Student: The target is ribosomal protein L38e, a small protein of the large ribosomal subunit, and the binder is a nanobody of 123 residues.
Target sequence, possibly one domain of the full protein: MPSQVTDIKEFIEICRRKDASSAHVKKTSPQQIKFKVRCNRYLYTLVLKDQDKAEKLKQSLPPSLTISDVPKKNQKGKRVAK
Starting nanobody sequence: QVQLQESGGGLVQAGGSLRLSCTASGRTSSIATVGWFRQAPGKEREFVATVLVLVDLADYADSVKGRFTISRDNAKNTVYLQMNSLKPEDTAVYYCAAALRGFTSDERYFNYWGQGTQVTVSS

Modelled complex:
């Protein structure tokens, strides 16, 4: 059952739980950045409208938690040498 | 670079109180978390408390919960540790530390460290 969280402090607390396995950050529109954290039973979602606040939140998540940006297709190293 | 300076240590009787201060200078806008750690003679350094800069979210070691409070003054780039109901077991050198990324109690993620301040609690 998905859960939407509206409080930044609460979202960070969920990210600190032992059962939090990964987090994803996705910009779905110019004014909507979604943070998702996967726990054993639930996927928790926080929605932000401010990109600067979203960057500060990424900086503040537990360092042991794996965080990915989605989508992440910036231009670097188009070829991987064999 | 970030530099940290602790102050406020000293000698106090058991049951007493002290407030430690940690003032940050340099690239302080890059700090995500400030924490306090302590080391007693002959023991490994241990976590005491941390506070997240983004919001006032704090975490404490079980041994100090309910007695110690961490707080911040953003205008002064200063973090405080209010230590109440002190016990002889709290005797240690207390270190302020800063992490550039993450909210954590794990000392391995702290990038910058102060010189330490001695707290001695007499029985």
């Amino acid at each position: 059952m998905p859960s939407q969280v509206t409080d930044i402090k609460e979202f960070i607390e969920i990210c600190r739980r032992k059962d939090a396995s990964s987090a994803h950050v996705k910009k779905t529109s110019p004014q909507q950045i979604k943070f998702k954290v996967r726990c054993n039973r639930y996927l928790y979602t926080l929605v932000l409208k401010d990109q600067d606040k979203a960057e500060k939140l990424k900086q503040s998540l537990p360092p042991s938690l794996t965080i990915s940006d989605v989508p992440k297709k910036n231009q670097k190293g188009k070829r991987v040498a064999k | 670079q970030v530099q940290l300076q602790e102050s406020g240590g000293g000698l106090v009787q058991a049951g007493g109180s002290l407030r430690l201060s940690c003032t940050a200078s340099g690239r302080t806008s890059s700090i995500a978390t400030v924490g306090w750690f302590r080391q007693a003679p002959g023991k490994e350094r241990e976590f005491v408390a941390t506070v997240l800069v983004l919001v006032d979210l704090a975490d404490y070691a079980d041994s100090v919960k309910g007695r110690f409070t961490i707080s911040r003054d953003n205008a002064k780039n200063t973090v405080y540790l209010q230590m109440n109901s002190l016990k002889p077991e709290d005797t240690a050198v207390y270190y302020c530390a800063a992490a550039l990324r993450g909210f954590t109690s794990d000392e391995r993620y702290f990038n910058y460290w102060g010189q330490g301040t001695q707290v001695t609690v007499s029985s």
Which part of L38e does it face?

Tutor: A patch built mostly from helices. On the target, I8, I12, L57, L61 and P63 supply nonpolar surface, Q59 and S60 are polar, and K9, R16, K53 and K56 make the surroundings positive, with E13 the one acid. Residues are simply counted along each chain, so the nanobody numbers follow no antibody scheme. Everything we discuss, structures and outcomes alike, is a structural model's computed prediction: plausible, but not tested by measurement.

Student: How does the starting nanobody sit on that patch?

Tutor: All three binding loops take part in the modelled complex. In CDR1, S30 makes a backbone hydrogen bond to target Q59, and A32 rests on Q59 too. In CDR2, L52, L54, V55 and L57 cover nonpolar and lysine side chains, while D59 forms a salt bridge with R16. In CDR3, L100 and G102 bond to Q59 through their backbones, F103 lies against R16, and T104 and Y109 touch P63.

Student: Take D56→F/L57→I, both in CDR2. D56 has only a marginal contact with target K9, and L57 sits against I12 and E13. If this pair were made, would binding to the target suffer?

Tutor: No, binding is predicted to improve, so this mutant becomes the current lead. F56 now makes a backbone hydrogen bond to K9, and I57 reaches K9 as well as I12 and E13. F103 loses a backbone bond to S60. Removing an acid and adding nonpolar surface may help here, but the two edits came together, so neither can claim the gain.

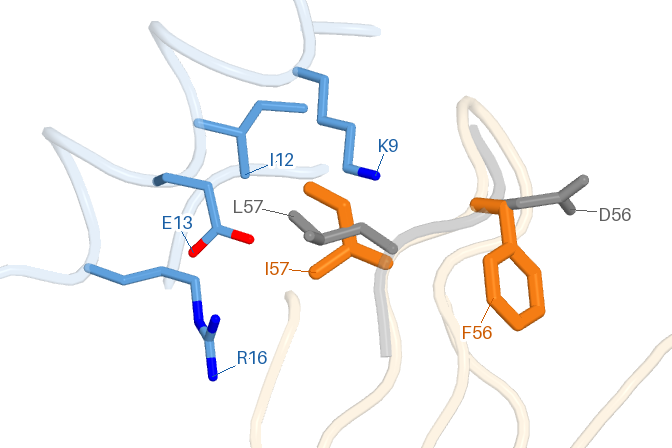
D56→F and L57→I near target residues K9, I12, E13 and R16, with the old side chains gray, the new ones orange and the target's residues blue. Each close-up shows one of several predicted models, with close polar atoms joined by dashes; the text counts only contacts that most of the models share.

Student: Next is V34→M, in CDR1. V34 has no lasting contact with the target. Classify it as affinity-enhancing, affinity-reducing or neutral.

Tutor: Neutral, by prediction, and the current lead stays. M34 doesn't touch the target either, which fits a swap of one nonpolar side chain for another away from the interface.

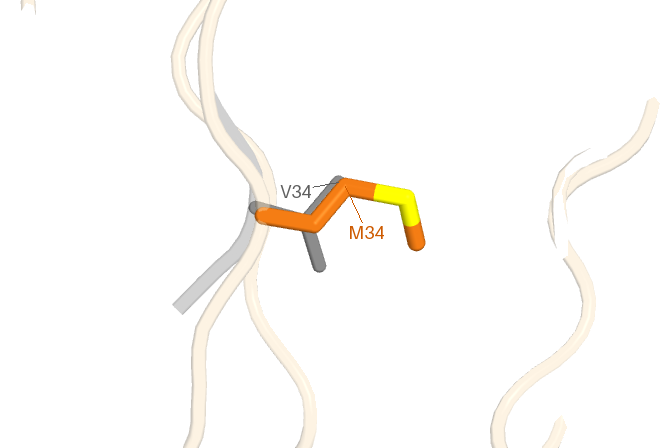
V34→M, with no target residue close enough to be drawn.

Student: Now four edits across all three loops: S30→L/I57→G/F103→I/Y109→F. In the current lead, S30 has its backbone bond to Q59, I57 covers K9, I12 and E13, F103 lies on R16 and has a backbone bond to L61, and Y109 touches P63. Could this weaken the interaction?

Tutor: Yes, it likely weakens it, and by a large margin, so the lead is kept. The model can't place this mutant reliably, so there are no new contacts to read. I57→G strips away a whole nonpolar side chain, which probably hurts, but the four edits can't be separated.

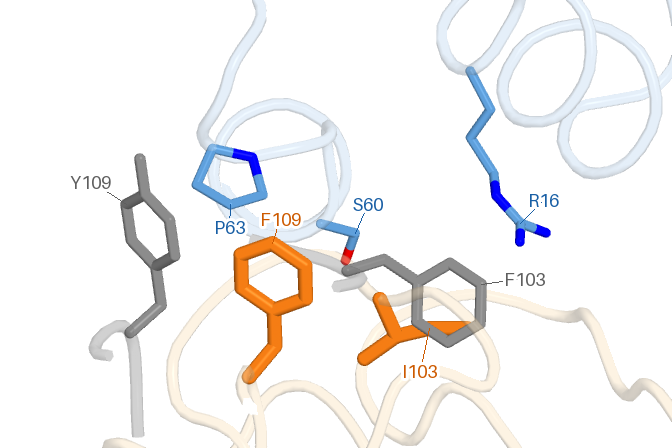
F103→I and Y109→F near target residues R16, S60 and P63.

Student: Y109→V alone, then, in CDR3, where Y109 rests on P63. True or false: relative to the current lead, it would favor binding.

Tutor: False; it is predicted to disfavor binding, and the lead doesn't change. V109 loses hold of P63, and L54 in CDR2 also loses its contact with S60. Valine is probably too small to cover the proline as tyrosine does.

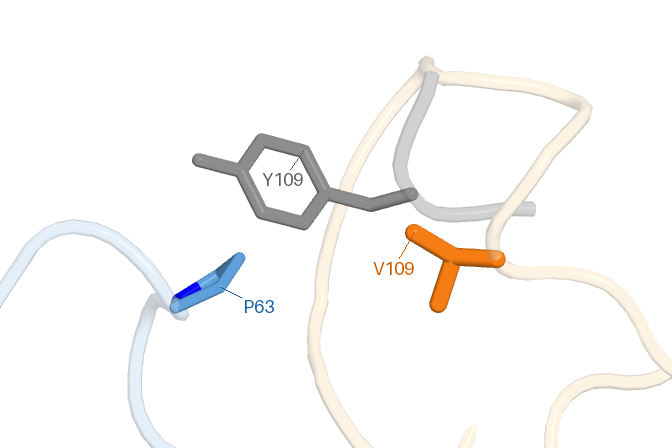
Y109→V near target residue P63.

Student: V53→K is in CDR2, and V53 makes no steady contact with the target. Claim: this mutant and the current lead bind about equally. True or false?

Tutor: False; the mutant is predicted to bind better, and it becomes the current lead. K53 makes no steady contact either, so the contacts don't explain the gain.

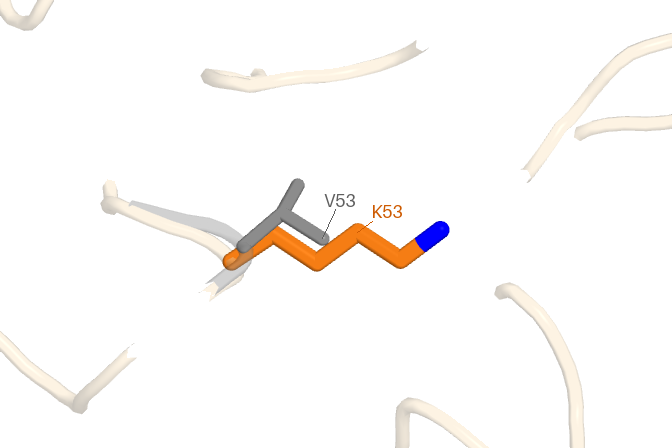
V53→K, with no target residue close enough to be drawn.

Student: A basic question about G102→E in CDR3: G102 pairs backbone to backbone with Q59, so what does the edit do to affinity?

Tutor: It reduces it, by a large predicted margin, and the lead stays put. No trustworthy placement comes out for E102. Glycine has no side chain, so glutamate adds both bulk and charge where the two backbones meet, and that is the likely trouble.

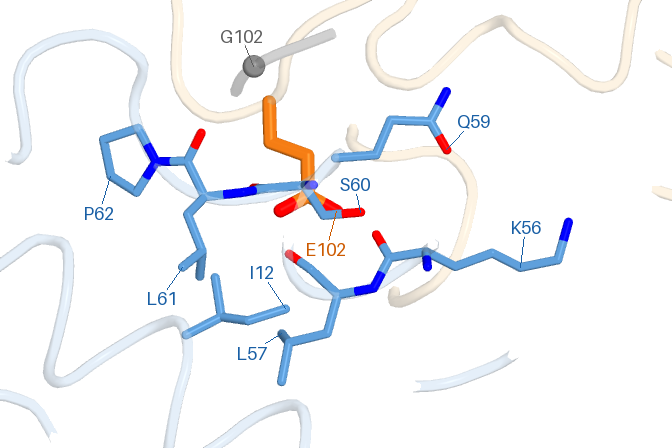
G102→E laid onto the earlier design's pose, near target residues I12, K56, L57, Q59, S60, L61 and P62.

Student: L54→I is a gentler edit in CDR2. L54 covers K56, L57 and S60. If it were made, would binding suffer?

Tutor: Yes, binding is predicted to suffer, though not drastically, and the lead remains. I54 keeps all three contacts and even adds I12, so the contact list doesn't account for the loss. The two side chains are equal in size but branch differently, so shape may matter here.

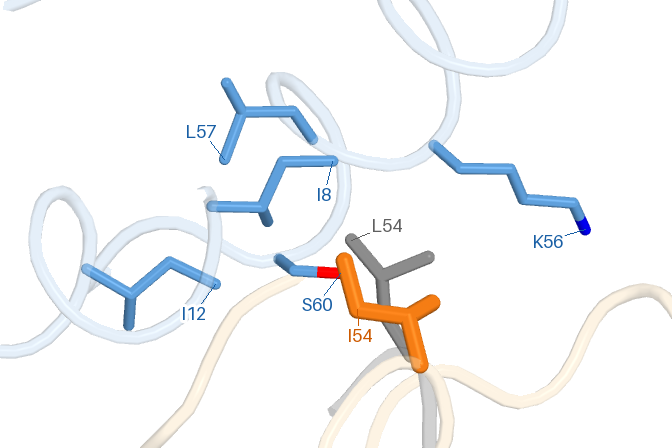
L54→I near target residues I8, I12, K56, L57 and S60.

Student: I57→K is also in CDR2, where I57 lies against K9, I12 and E13. Enhancing, reducing or neutral?

Tutor: Affinity-reducing, and strongly so by prediction; the lead holds. The model gives K57 no dependable position. The edit swaps a nonpolar side chain for a positive charge close to target K9 and R16, and like charges repel, which is a likely reason even with E13 nearby.

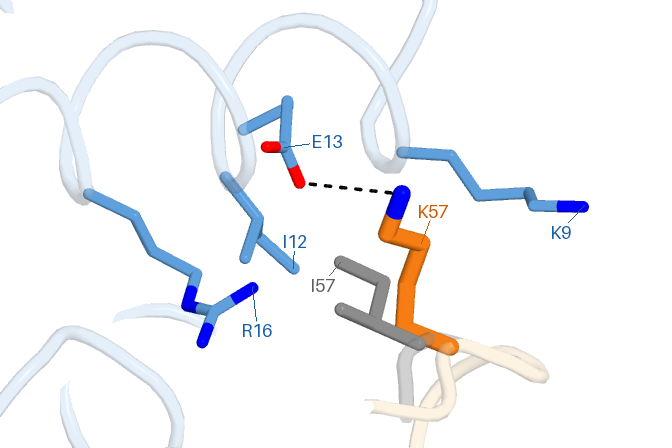
I57→K near target residues K9, I12, E13 and R16.

Student: F103→M, in CDR3, replaces a phenylalanine that lies on R16. Could it weaken the interaction?

Tutor: Unlikely; it is expected to strengthen it, and this mutant is the new current lead. M103 still covers R16, and its neighbour R101 now touches P63. A slimmer, more flexible side chain may suit this spot better than a ring.

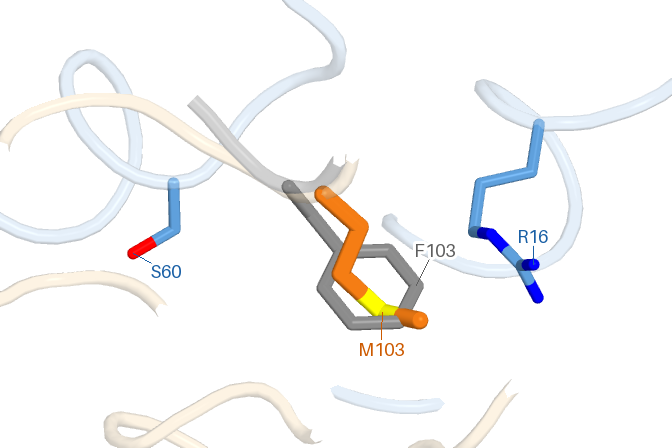
F103→M near target residues R16 and S60.

Student: L54→T/F56→L, both in CDR2. L54 covers K56, L57 and S60, and F56 has its backbone bond to K9. True or false: relative to the current lead, this would favor binding.

Tutor: False; it is predicted to disfavor binding heavily, so the lead is unchanged. T54 gains a hydrogen bond to S60 but gives up K56 and L57, while L56 keeps the backbone bond to K9. In CDR3, R101 gains a bond to the backbone of P62 and L100 loses its bond to Q59. The lost nonpolar cover at 54 is a plausible cause, though the pair was only tried together.

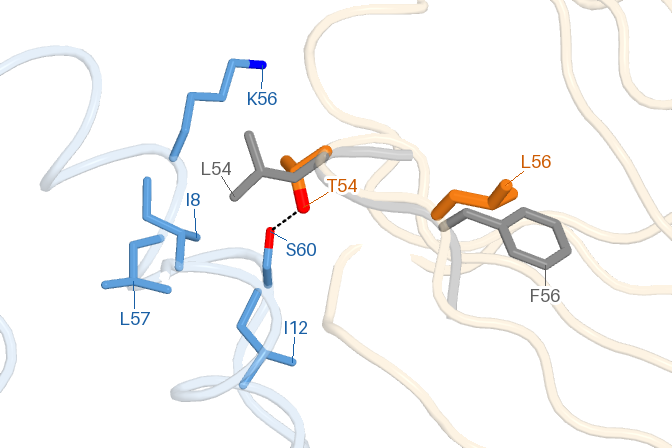
L54→T and F56→L near target residues I8, I12, K56, L57 and S60.

Student: L54→P/I57→Y changes CDR2 again. L54 has the same three contacts, and I57 now reaches K9, I12, E13 and R16. Claim: this mutant and the current lead bind about equally. True or false?

Tutor: False; the mutant is predicted to bind far worse, and the lead stands. Y57 keeps all four contacts, but P54 keeps only K56. CDR1 loses its contacts as well: the backbone bonds from S29 to K56 and from S30 to Q59, and A32's touch on Q59. D59 gains contact with R16, and M103 gains a backbone bond to S60, without rescuing the prediction. Proline is rigid and may disturb the loop, but tyrosine's share is unknown.

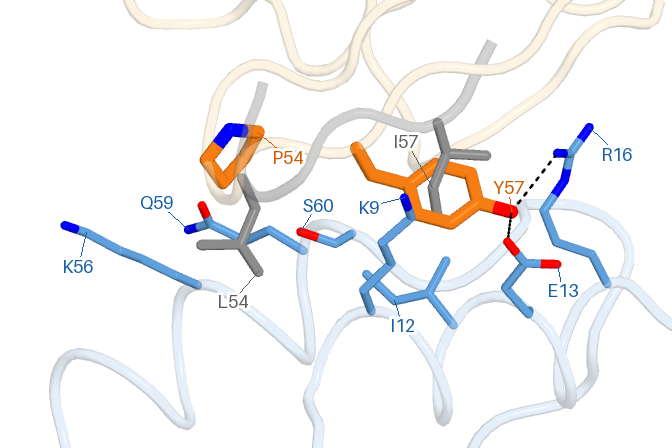
I57→Y and L54→P near target residues K9, I12, E13, R16, K56, Q59 and S60.

Student: F56→P/I57→K, then. F56 has its backbone bond to K9, and I57 covers K9, I12, E13 and R16. What does this do to affinity?

Tutor: It reduces it, again by a large predicted margin, and the lead is retained. Neither new residue can be placed with confidence. I57→K was about as damaging alone in an earlier lead, so a positive charge at 57 is probably harmful here too, and what the proline adds can't be told.

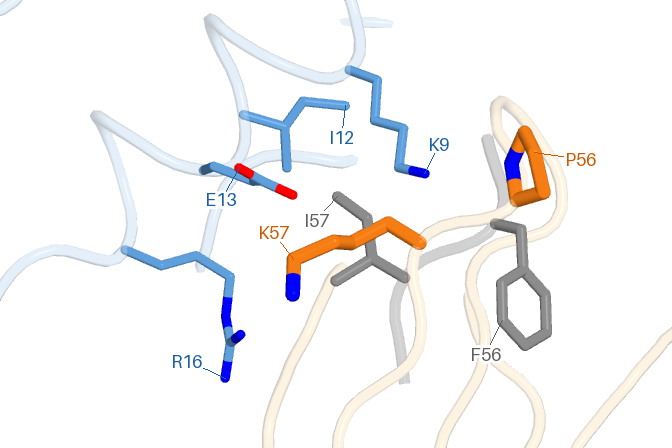
I57→K and F56→P near target residues K9, I12, E13 and R16.

Student: V34→M/S105→G/Y109→L/F110→Y combines one CDR1 edit with three in CDR3. Only Y109 touches the target, at P63. If all four were made, would binding suffer?

Tutor: No, binding is predicted to improve, and this mutant becomes the current lead. L109 still covers P63, and R101 gains a hydrogen bond to P63's backbone, while M103 loses its firm contact with R16. M34, G105 and Y110 make no steady contact. Leucine is nonpolar and larger than valine, which may be why it can hold P63. V34→M looked neutral alone, but the others weren't separated.

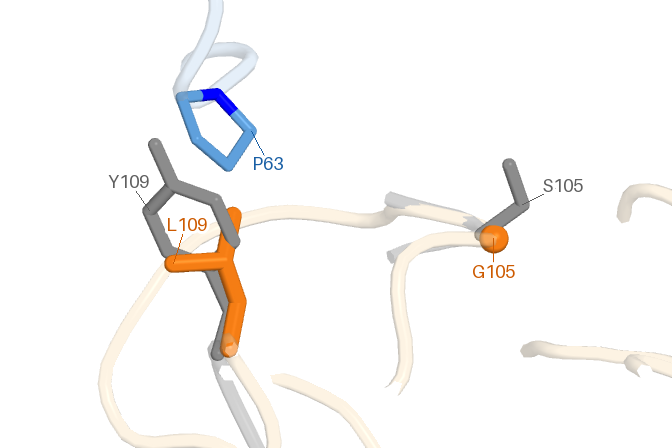
Y109→L and S105→G near target residue P63.

Student: S30→A/L54→K/F56→Y/D59→T spans CDR1 and CDR2. S30 bonds to Q59 and F56 to K9, both through the backbone; L54 covers K56, L57 and S60; D59 has its salt bridge with R16. Enhancing, reducing or neutral?

Tutor: Affinity-reducing, by a large predicted margin, so the lead survives. The model settles on no reliable pose. D59→T removes the negative charge that pairs with R16, a likely cost, but no single edit can be blamed.

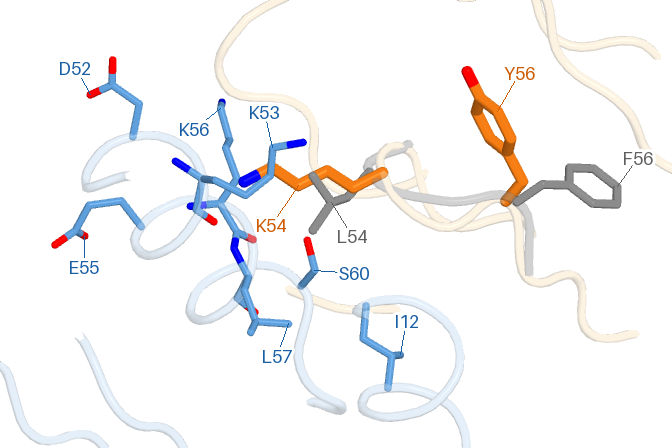
L54→K and F56→Y laid onto the earlier design's pose, near target residues I12, D52, K53, E55, K56, L57 and S60.

Student: S29→Q/A32→K/G102→R/L109→S touches CDR1 and CDR3. S29 has a backbone bond to K56, A32 rests on Q59, G102 pairs with Q59 through its backbone, and L109 covers P63. Could this weaken the interaction?

Tutor: Yes, it very likely weakens it, and severely; the lead is kept. None of the four new residues has a dependable position. G102→E was very damaging alone, so another bulky, charged residue at 102 is a reasonable suspect, though the other three edits may contribute.

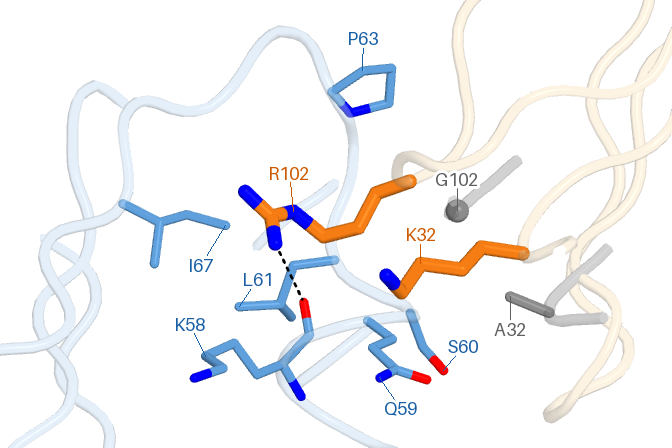
G102→R and A32→K near target residues K58, Q59, S60, L61, P63 and I67.

Student: I57→F keeps position 57 nonpolar. I57 covers K9, I12, E13 and R16. True or false: relative to the current lead, it would favor binding.

Tutor: False; it is predicted to disfavor binding strongly, and the lead is unchanged. F57 keeps I12, E13 and R16 but loses K9. Elsewhere S29 loses its backbone bond to K56 and L54 its contact with S60, while V55 gains I8 and M103 gains R16. The ring is probably too big for this spot, so being nonpolar isn't enough.

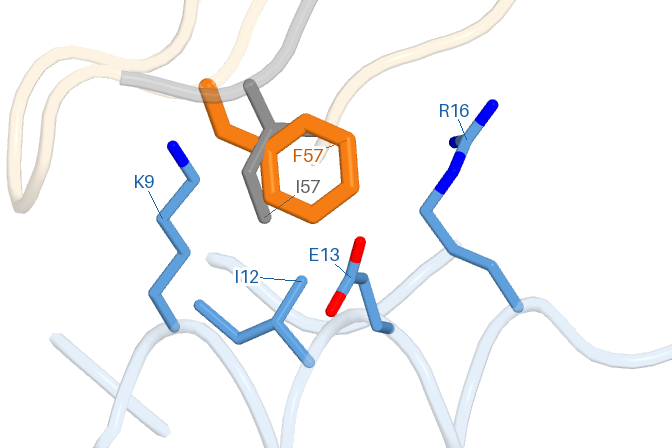
I57→F near target residues K9, I12, E13 and R16.

Student: M103→F puts the phenylalanine back in CDR3. M103 now makes only slight contact with R16 and P63. Claim: this mutant and the current lead bind about equally. True or false?

Tutor: False; the mutant is predicted to bind far worse, so M103 stays. F103 lies firmly on R16 again, but R101 loses its bond to P63's backbone. That lost bond may explain part of the drop, and it agrees with the earlier gain from F103→M.

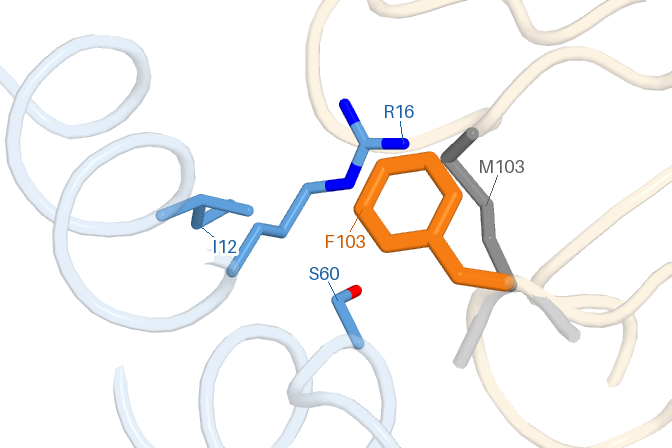
M103→F near target residues I12, R16 and S60.

Student: S29→D is in CDR1, where S29 has a backbone bond to K56. What does it do to affinity?

Tutor: It leaves it about the same, by prediction, and the lead stays as it was. D29 makes the same backbone bond. Since that bond doesn't depend on the side chain, it's reasonable that the swap matters little.

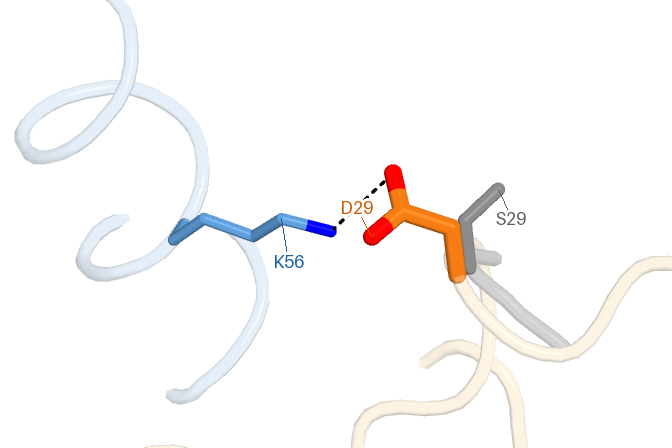
S29→D near target residue K56.

Student: Which design is the overall best, then?

Tutor: The lead that came from V34→M/S105→G/Y109→L/F110→Y. It also carries D56→F/L57→I, V53→K and F103→M, and it is predicted to bind far better than the starting nanobody.
Best design sequence: QVQLQESGGGLVQAGGSLRLSCTASGRTSSIATMGWFRQAPGKEREFVATVLKLVFIADYADSVKGRFTISRDNAKNTVYLQMNSLKPEDTAVYYCAAALRGMTGDERLYNYWGQGTQVTVSS

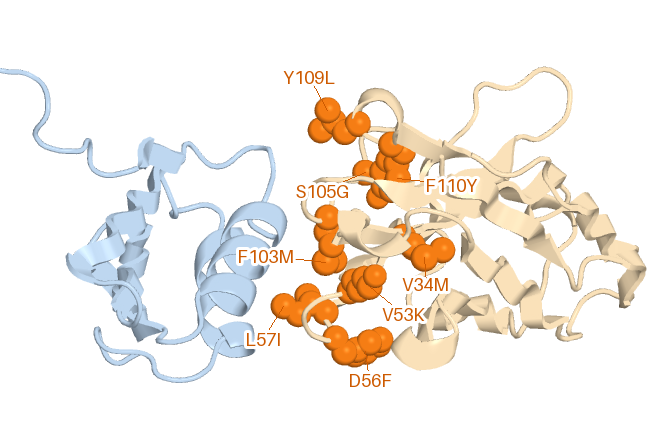
The whole final complex, with the target pale blue, the binder pale orange and the side chains that differ from the start shown as orange spheres.

Student: What does this target want from a binder?

Tutor: The predictions favor a nonpolar CDR2 of exact shape. Position 57 wants isoleucine, against K9, I12, E13 and R16: lysine and phenylalanine each cost a lot alone, and glycine and tyrosine appeared only in mutants that fared badly. Position 54 wants leucine over K56, L57 and S60. Even isoleucine is worse, and threonine, proline and lysine all sat in failing combinations. F56 arrived with a gain and its replacements came with losses, but it was never tested alone. Keeping an acid at 59 to face R16 is sensible, though that too was tested only in company.

Student: And the other loops?

Tutor: In CDR3, keep glycine at 102, where the backbone meets Q59 and glutamate is very costly. Methionine is favored over phenylalanine at 103, in both directions of that swap. Position 109 needs a side chain large enough to cover P63: tyrosine and leucine do, valine doesn't. R101 can add a bond to P63's backbone. In CDR1, S29 and S30 work through their backbones, and 29 tolerates aspartate. Lysine at 53 is favored for reasons the contacts don't show. Above all, avoid bulk or charge at 102, a positive charge at 57, and any assumption that more contacts mean tighter predicted binding: L54→I gained one and still came out worse.